# Mutating a nanobody against a DUF7688 protein

The starting design is a 119-residue nanobody with no reliably predicted position on its target, a DUF7688 domain-containing protein from Bacteroidales. All structures and binding changes described here are computational predictions, not observations.

Starting design: DVQLVESGGGLVQAGGSLRLSCAASGFTFRNYLDYWGRQAPGKGREWVSGIMNIGGYTAYAKSVKGRFTISRDNAKNTLYLQMNNLKPEDTALYYCARLSLANVSLKYWGQGTQVTVSS

Target: MKTEIRQNGKVILSSTDDISIPMIFKNLCGKNFSGDEYRNYLRTVCRDIGVTTGAIEYYAYNVLIEKATIPEF

Here is the predicted structure of the unmutated complex.
């Protein structure tokens, strides 16, 4: 078990490949995304994967790689 | 189930371009991530680029950023990878995949299309 998205100390998503989790994390947390379109996108996707507002973390092999904040939506 | 079929691979000289296609058919998830991966002979899999079906947000591996462009035609249910300024190190079997966002263990893969870049 190799890569994870965690939130509030819980593993929300995990994968044994090294592609899926970083792709999901990058697509949720694109640096140039903002506004109502981004919030509508978050509302849809976060419901599906179980992520809520607040800090999220991407881990690989139990090492924190990147953090981001999901804004209110 | 989802079926994915890649096409557009081939032999090209360094500096050249190719456009890969991935036609999807069958059952459709409400929300999914499409991506391209690649595997060179004797090496592990490497992710290349991904796009979500909602929002159009994209991501690229550092090694291809600025040279490759991912896109999707929702009406044709087809994923594309435009590859420009190809290098010999881009030589690999390129495959597309679709991942359900509701259950990320549920993934579908194509068989792949070979890209060979000669110097």
């Amino acid at each position: 078990m190799k890569t994870e998205i965690r939130q509030n100390g819980k593993v929300i998503l995990s994968s044994t490949d090294d592609i899926s989790i970083p792709m999901i994390f990058k697509n949720l947390c694109g640096k140039n995304f903002s506004g109502d379109e981004y919030r509508n996108y978050l509302r849809t996707v976060c419901r599906d994967i179980g992520v809520t507002t607040g800090a999220i973390e991407y881990y690989a092999y139990n090492v924190l790689i990147e953090k981001a904040t999901i804004p209110e939506f | 189930d989802v079926q994915l079929v890649e096409s557009g691979g081939g032999l090209v000289q360094a500096g050249g371009s190719l456009r890969l296609s991935c036609a999807a058919s069958g059952f459709t998830f409400r929300n999914y991530l499409d991506y391209w991966g690649r595997q060179a002979p004797g090496k592990g899999r490497e992710w290349v680029s991904g796009i979500m079906n909602i929002g159009g947000y994209t991501a690229y591996a550092k090694s291809v950023k600025g040279r490759f462009t991912i896109s999707r035609d929702n009406a044709k249910n087809t994923l594309y990878l435009q590859m420009n300024n190809l290098k010999p190190e881009d030589t690999a079997l390129y495959y597309c995949a679709r991942l359900s966002l509701a259950n990320v263990s549920l993934k579908y893969w194509g068989q792949g299309t070979q890209v060979t870049v000669s110097s």

Numbering runs sequentially along each chain, and residues belong to the binder unless marked as the target's. Each trial mutates the reference, the best design so far.

## Trial 1

Q: With no established contacts to start from, what comes of S to A at position 100, L to I at 101 and A to R at 102, all in CDR3?

A: The variant is predicted to bind better and becomes the reference. I101 rests against target I24, R102 forms a salt bridge with target D48, and A100 makes no consistent contact. Nonpolar contact and charge pairing may together anchor the loop.

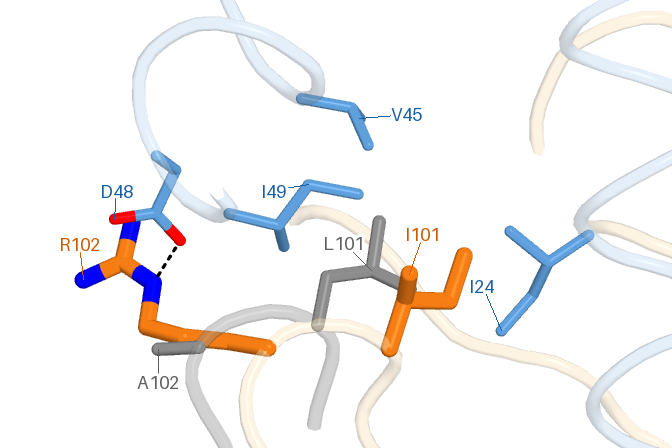
Mutations to I101 and R102, with old side chains gray, new ones orange, and target I24, V45, D48 and I49 blue. These views use one predicted model apiece and draw its polar contacts as dashes; the text counts only contacts that most of the models share.

## Trial 2

Q: I101 contacts target I24. What does I to Y at position 101 do?

A: It is predicted to weaken binding, and the binder's placement becomes uncertain. Tyrosine may be too bulky or polar for this spot.

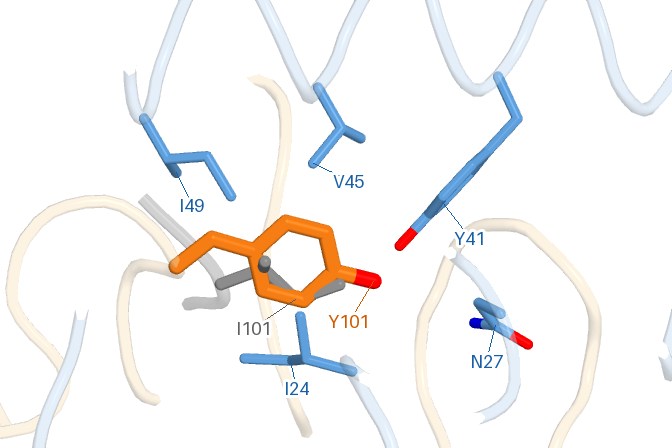
I to Y at position 101, near target I24, Y41 and V45.

## Trial 3

Q: In CDR2, M52 meets target M23, I24 and N27, and G55 grazes target N32 and F33. What about M to V at position 52 and G to T at 55, plus I to L at 101, beside target I24?

A: This scores below the reference, with no dependable pose. Valine may lack methionine's reach, though no mutation is isolated.

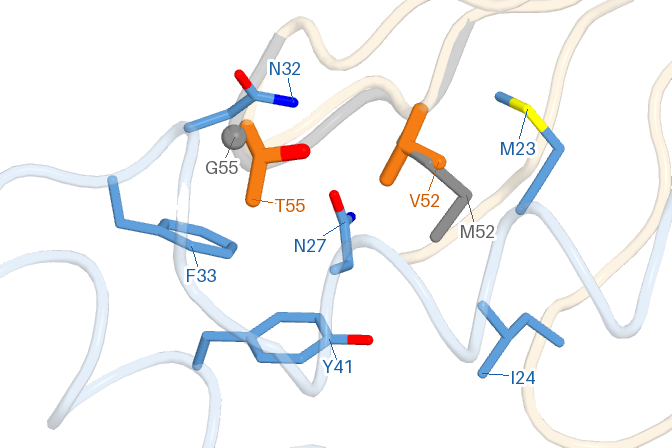
Mutations to V52 and T55, overlaid on the reference pose near target M23, N27 and N32.

## Trial 4

Q: I54 in CDR2 touches target F33 and Y41, and its backbone hydrogen-bonds to target N27; I101 and R102 engage target I24 and D48. How do I to D at position 54, I to L at 101 and R to E at 102 fare?

A: They are computed to be unfavorable, leaving the interface undefined. Glutamate could repel target D48, and aspartate probably suits aromatic neighbors poorly.

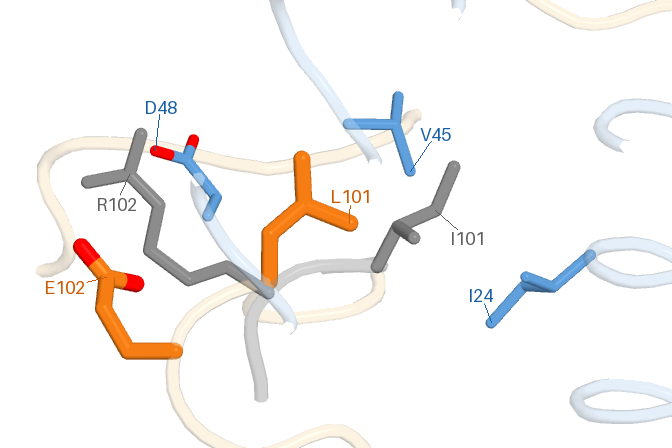
Mutations to L101 and E102, with target I24, V45 and D48.

## Trial 5

Q: L33 in CDR1 contacts target M23, G56 brushes target N32, and K107 in CDR3 pairs with target D17. What follows L to Y at position 33, G to E at 56 and K to Y at 107?

A: The design is predicted to bind worse and cannot be placed reliably. Tyrosine cannot keep lysine's salt bridge, which may contribute.

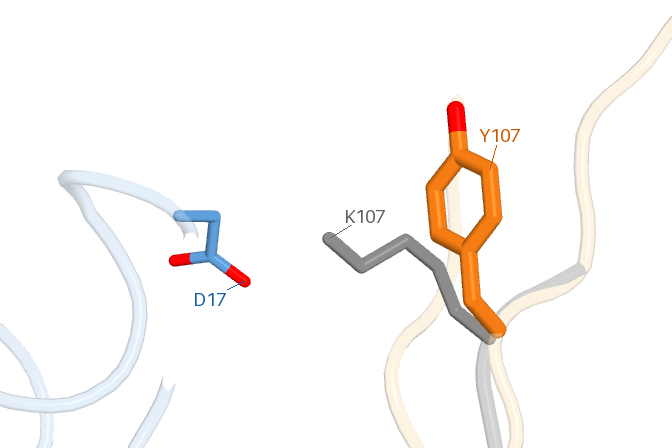
K to Y at position 107, overlaid on the reference pose beside target D17.

## Trial 6

Q: Y57 in CDR2 lies against target M23, K26 and N32. What if Y to F at position 57 joins I to D at 101 and K to Q at 107, replacing the partners of target I24 and D17?

A: The combination scores below the reference and has no clear pose. Putting charge on a nonpolar patch and removing a salt bridge are both plausible costs.

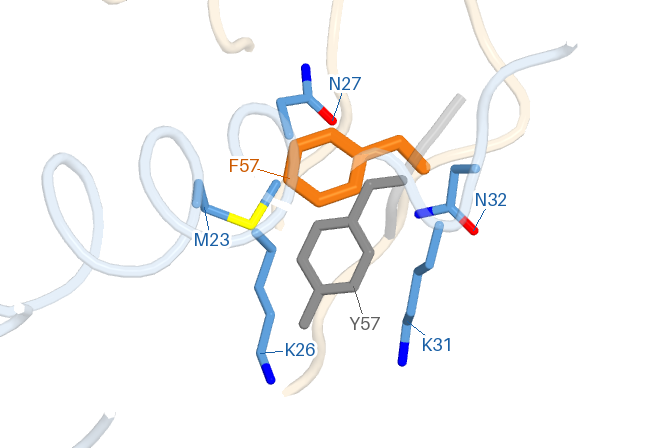
Y to F at position 57, overlaid on the reference pose near target M23, K26 and N32.

## Trial 7

Q: What does Y to T at position 57 do alone, removing the ring that meets target M23, K26 and N32?

A: It is predicted to strengthen binding and is carried forward. T57 still touches target K26 and hydrogen-bonds to target N27 and N32. A short hydroxyl-bearing side chain seems to suit these amides.

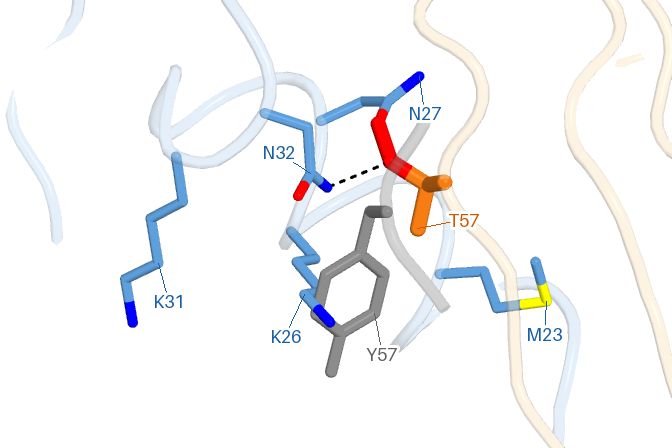
Y to T at position 57, with target K26, N27 and N32.

## Trial 8

Q: L33 now touches target S20 and M23, G55 skims target N27, N32 and F33, and R102 pairs with target D48. What about L to N at position 33, G to V at 55 and R to N at 102?

A: The variant scores far below the reference, with uncertain docking. The asparagines probably sacrifice both nonpolar contact and charge pairing.

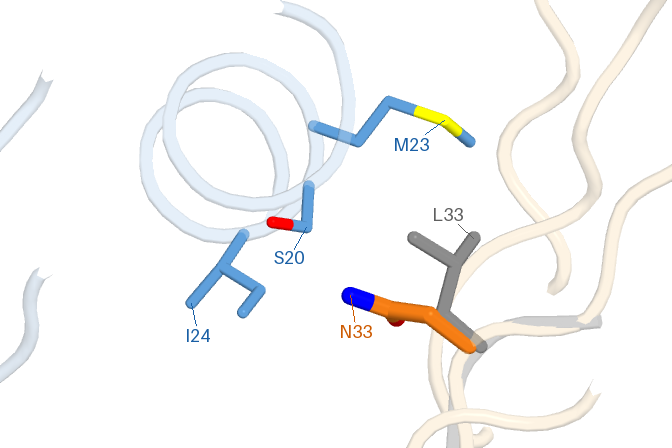
L to N at position 33, overlaid on the reference pose near target S20, M23 and I24.

## Trial 9

Q: L33 meets target S20 and M23, M52 meets target M23, I24 and N27, and S105 in CDR3 has no regular partner. How do L to I at position 33, M to D at 52 and S to D at 105 fare?

A: They are predicted to weaken binding greatly, and no trustworthy pose emerges. Burying charge at 52 is one possible cause, but this trial cannot separate the three.

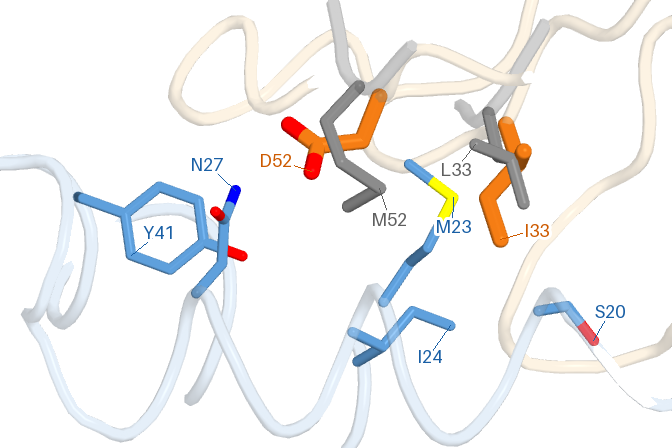
Mutations to D52 and I33, overlaid on the reference pose near target S20, M23 and I24.

## Trial 10

Q: L33 contacts target S20 and M23; in CDR3, L99 contacts target S20, and V104 target S15 and S20. What follows L to F at position 33, L to E at 99 and V to L at 104?

A: The result is computed to be strongly unfavorable, with no settled interface. Added bulk and charge may disrupt the fit around target S20.

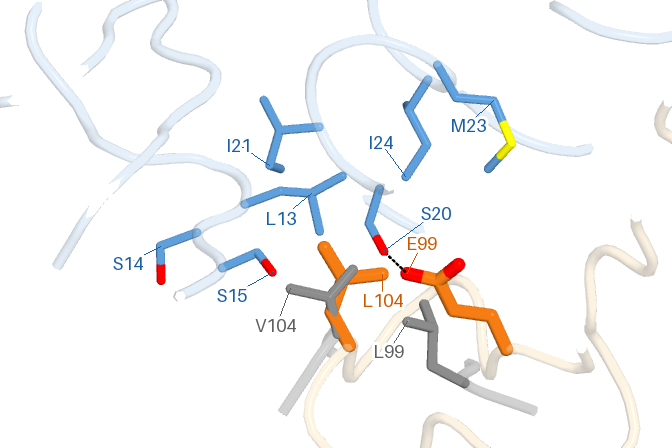
Mutations to L104 and E99, with target S15, S20 and M23.

## Trial 11

Q: What does M to D at position 52 do alone, where methionine covers target M23, I24 and N27?

A: It scores far below the reference and loses the defined pose. This mutation could therefore account for trial 9, probably because a short, charged side chain matches a largely nonpolar surface poorly.

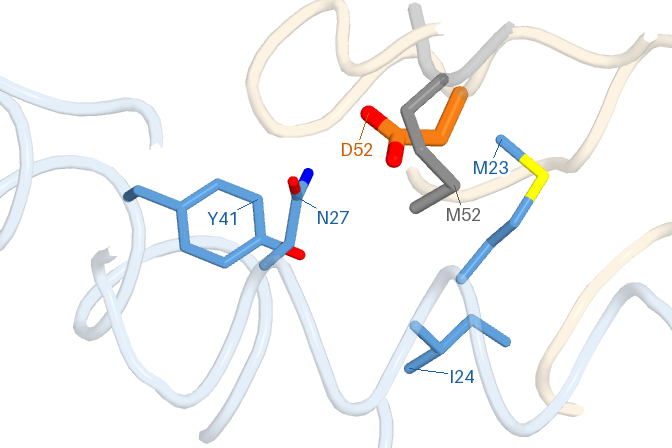
M to D at position 52, overlaid on the reference pose near target M23, I24 and N27.

## Trial 12

Q: T57 hydrogen-bonds to target N27 and N32, while L99 and I101 touch target S20 and I24 respectively. What about T to L at position 57, L to F at 99 and I to G at 101?

A: The design is predicted to bind much worse, its placement unresolved. Leucine's side chain cannot hydrogen-bond and glycine offers no side chain for packing, so both may contribute.

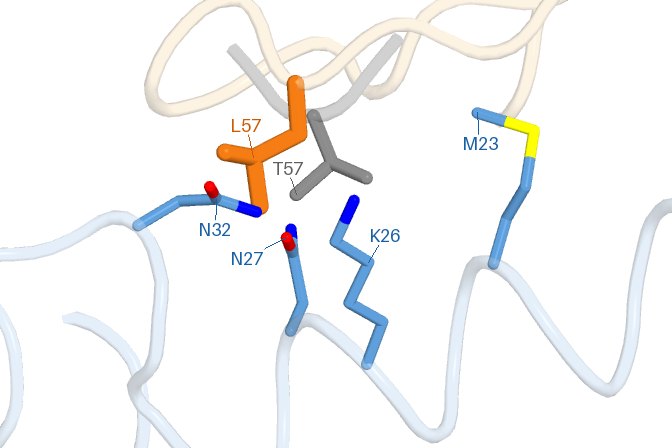
T to L at position 57, overlaid on the reference pose near target K26, N27 and N32.

## Trial 13

Q: L33 lies against target S20 and M23, I51 grazes target M23, and K107 pairs with target D17. What comes of L to H at position 33, I to M at 51 and K to R at 107?

A: Together they score far below the reference, without a reliable pose. Arginine preserves the charge, so the polar histidine is a suspect, but the contacts do not identify a cause.

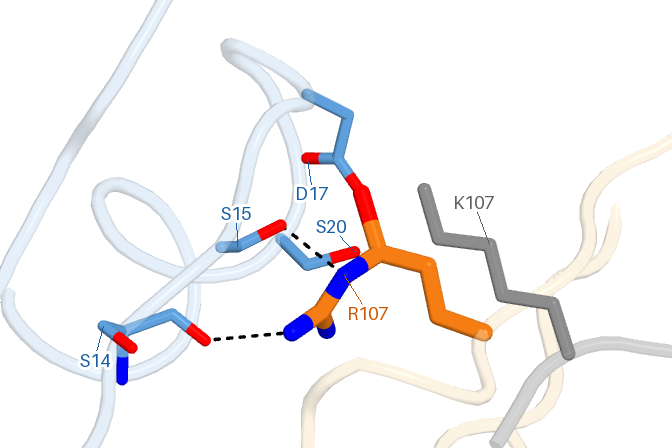
K to R at position 107, with target S15, D17 and S20.

## Trial 14

Q: I54 touches target Y41 and makes a backbone hydrogen bond to target N27; S105 and L106 lack lasting contacts. How do I to S at position 54, S to N at 105 and L to E at 106 fare?

A: They are computed to be highly unfavorable, and docking becomes uncertain. Serine may lose the nonpolar contact, while the other mutations could alter CDR3's shape.

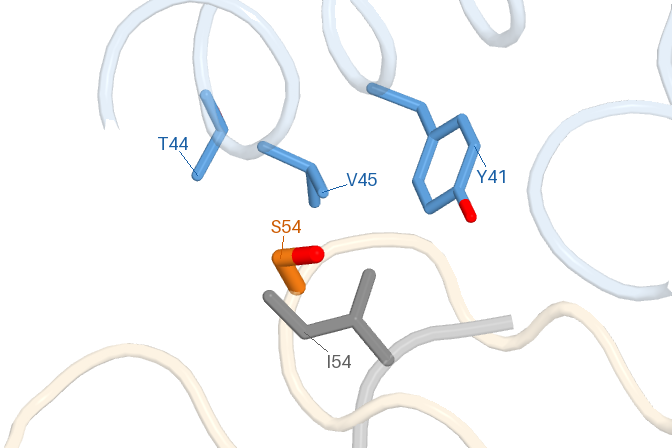
I to S at position 54, with target Y41, T44 and V45.

## Trial 15

Q: M52 sits against target M23, I24 and N27. What does M to G at position 52 do?

A: It is predicted to weaken binding sharply, leaving no clear pose. Glycine adds no charge, which suggests that methionine's packing itself matters.

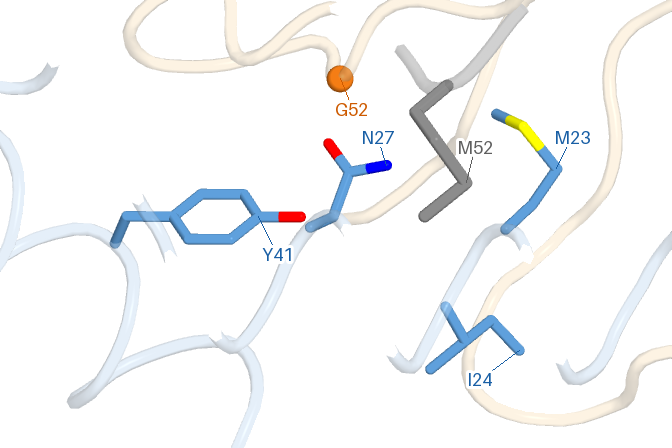
M to G at position 52, with target M23, I24 and N27.

## Trial 16

Q: G50 in CDR2 brushes target M23, I101 meets target I24, and V104 meets target S15 and S20. What follows G to M at position 50, I to F at 101 and V to D at 104?

A: The variant scores below the reference, and the pose moves. M50 reaches target M23, F33 and Y41, F101 reaches target I24, V45 and I49, and D104 has no stable partner. Elsewhere, N31 gains target D48, Y35 gains target M23, and R45 forms a salt bridge with target D18. However, W47 leaves target I19, and M52 leaves target M23 and I24. The new contacts apparently do not repay those lost.

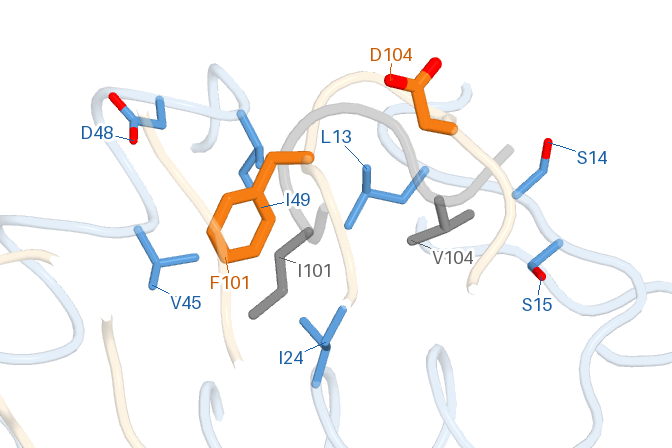
Mutations to F101 and D104, with target S15, I24, V45 and I49.

## Trial 17

Q: I51 skims target M23, I54 engages target N27 and Y41, and T57 engages target K26, N27 and N32. What about I to N at position 51, I to W at 54 and T to L at 57?

A: This design is predicted to bind far worse and has no dependable placement. As in trial 12, threonine's hydroxyl is lost, and tryptophan may also crowd the interface.

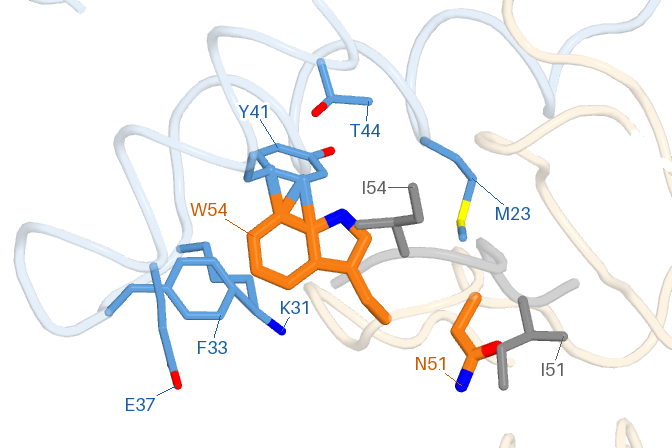
Mutations to W54 and N51, with target M23, F33 and Y41.

## Trial 18

Q: L33 touches target S20 and M23, L99 touches target S20, and S105 has no consistent contact. What comes of L to I at position 33, L to A at 99 and S to D at 105?

A: The variant scores far above the reference and replaces it. I33 adds target I24 to its contacts, A99 has no regular partner, and D105 hydrogen-bonds to target S15 and T16, including the latter's backbone. Y35 gains a hydrogen bond to target S20, T57 reaches target M23, and I101 reaches target I49. R102 loses its packing against target D48 but keeps the salt bridge.

Alanine may allow a closer fit, and the new hydrogen bonds may outweigh repulsion between D105 and nearby target D17, though no single mutation can be credited. I33 and D105 also appear in trial 9, where D52 may mask any benefit.

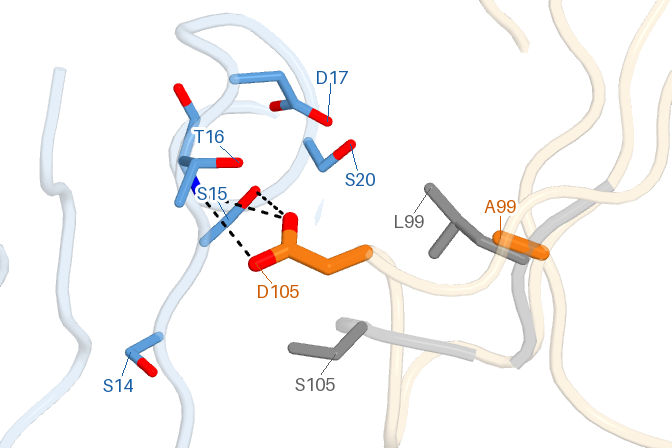
Mutations to D105 and A99, with target S15, T16, D17 and S20.

## Trial 19

Q: G50 lightly contacts target M23, T58 grazes target M23 and K26, and K107 pairs with target D17. How do G to W at position 50, T to Y at 58 and K to T at 107 fare?

A: They are computed to be very unfavorable, with no reliable pose. The large rings may crowd target M23, and threonine cannot form the salt bridge.

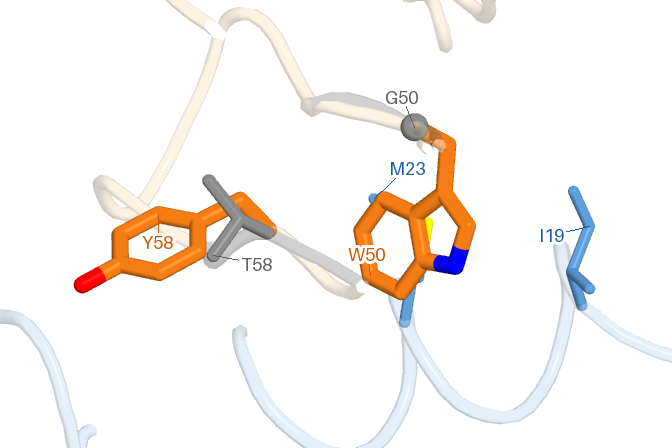
Mutations to W50 and Y58, overlaid on the reference pose near target I19 and M23.

## The final design

The best design comes from trial 18 and carries the mutations of trials 1, 7 and 18. It is predicted to bind far better than the start, with a confidently modelled interface.

Final design: DVQLVESGGGLVQAGGSLRLSCAASGFTFRNYIDYWGRQAPGKGREWVSGIMNIGGTTAYAKSVKGRFTISRDNAKNTLYLQMNNLKPEDTALYYCARAAIRNVDLKYWGQGTQVTVSS

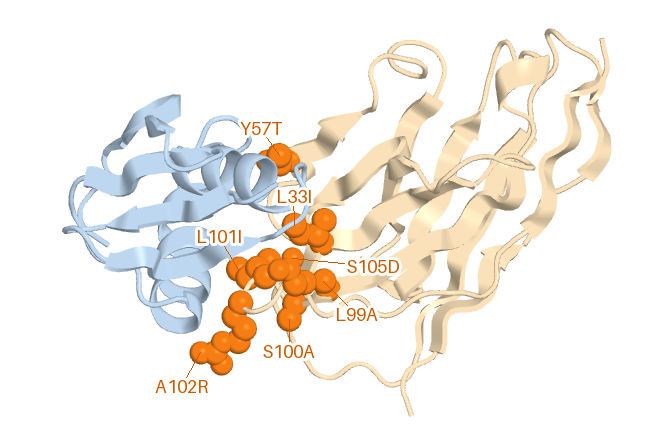
The final complex, with the target pale blue, the binder pale orange, and side chains that differ from the start as orange spheres.

## What this target wants

The predictions favor medium-sized nonpolar side chains over the target's helices. I33 and M52 cover target M23 and I24, I101 meets target I24, V45 and I49, and I54 meets target F33 and Y41. Y35 and framework W47 rest on target I19, and V104 on target S15 and S20.

Around this core, they favor short hydrogen-bonding residues: T57 for target N27 and N32, and D105 for target S15 and T16, accompanied by a small A99. Positive R102 and K107 match target D48 and D17.

The evidence is clearest at positions 52, 57 and 101, each mutated alone. There the predictions disfavor aspartate or glycine at 52 and tyrosine at 57 or 101. Combined mutations suggest, less firmly, avoiding bulk at 50, polar or aromatic residues at 33, and loss of positive charge at 102 or 107.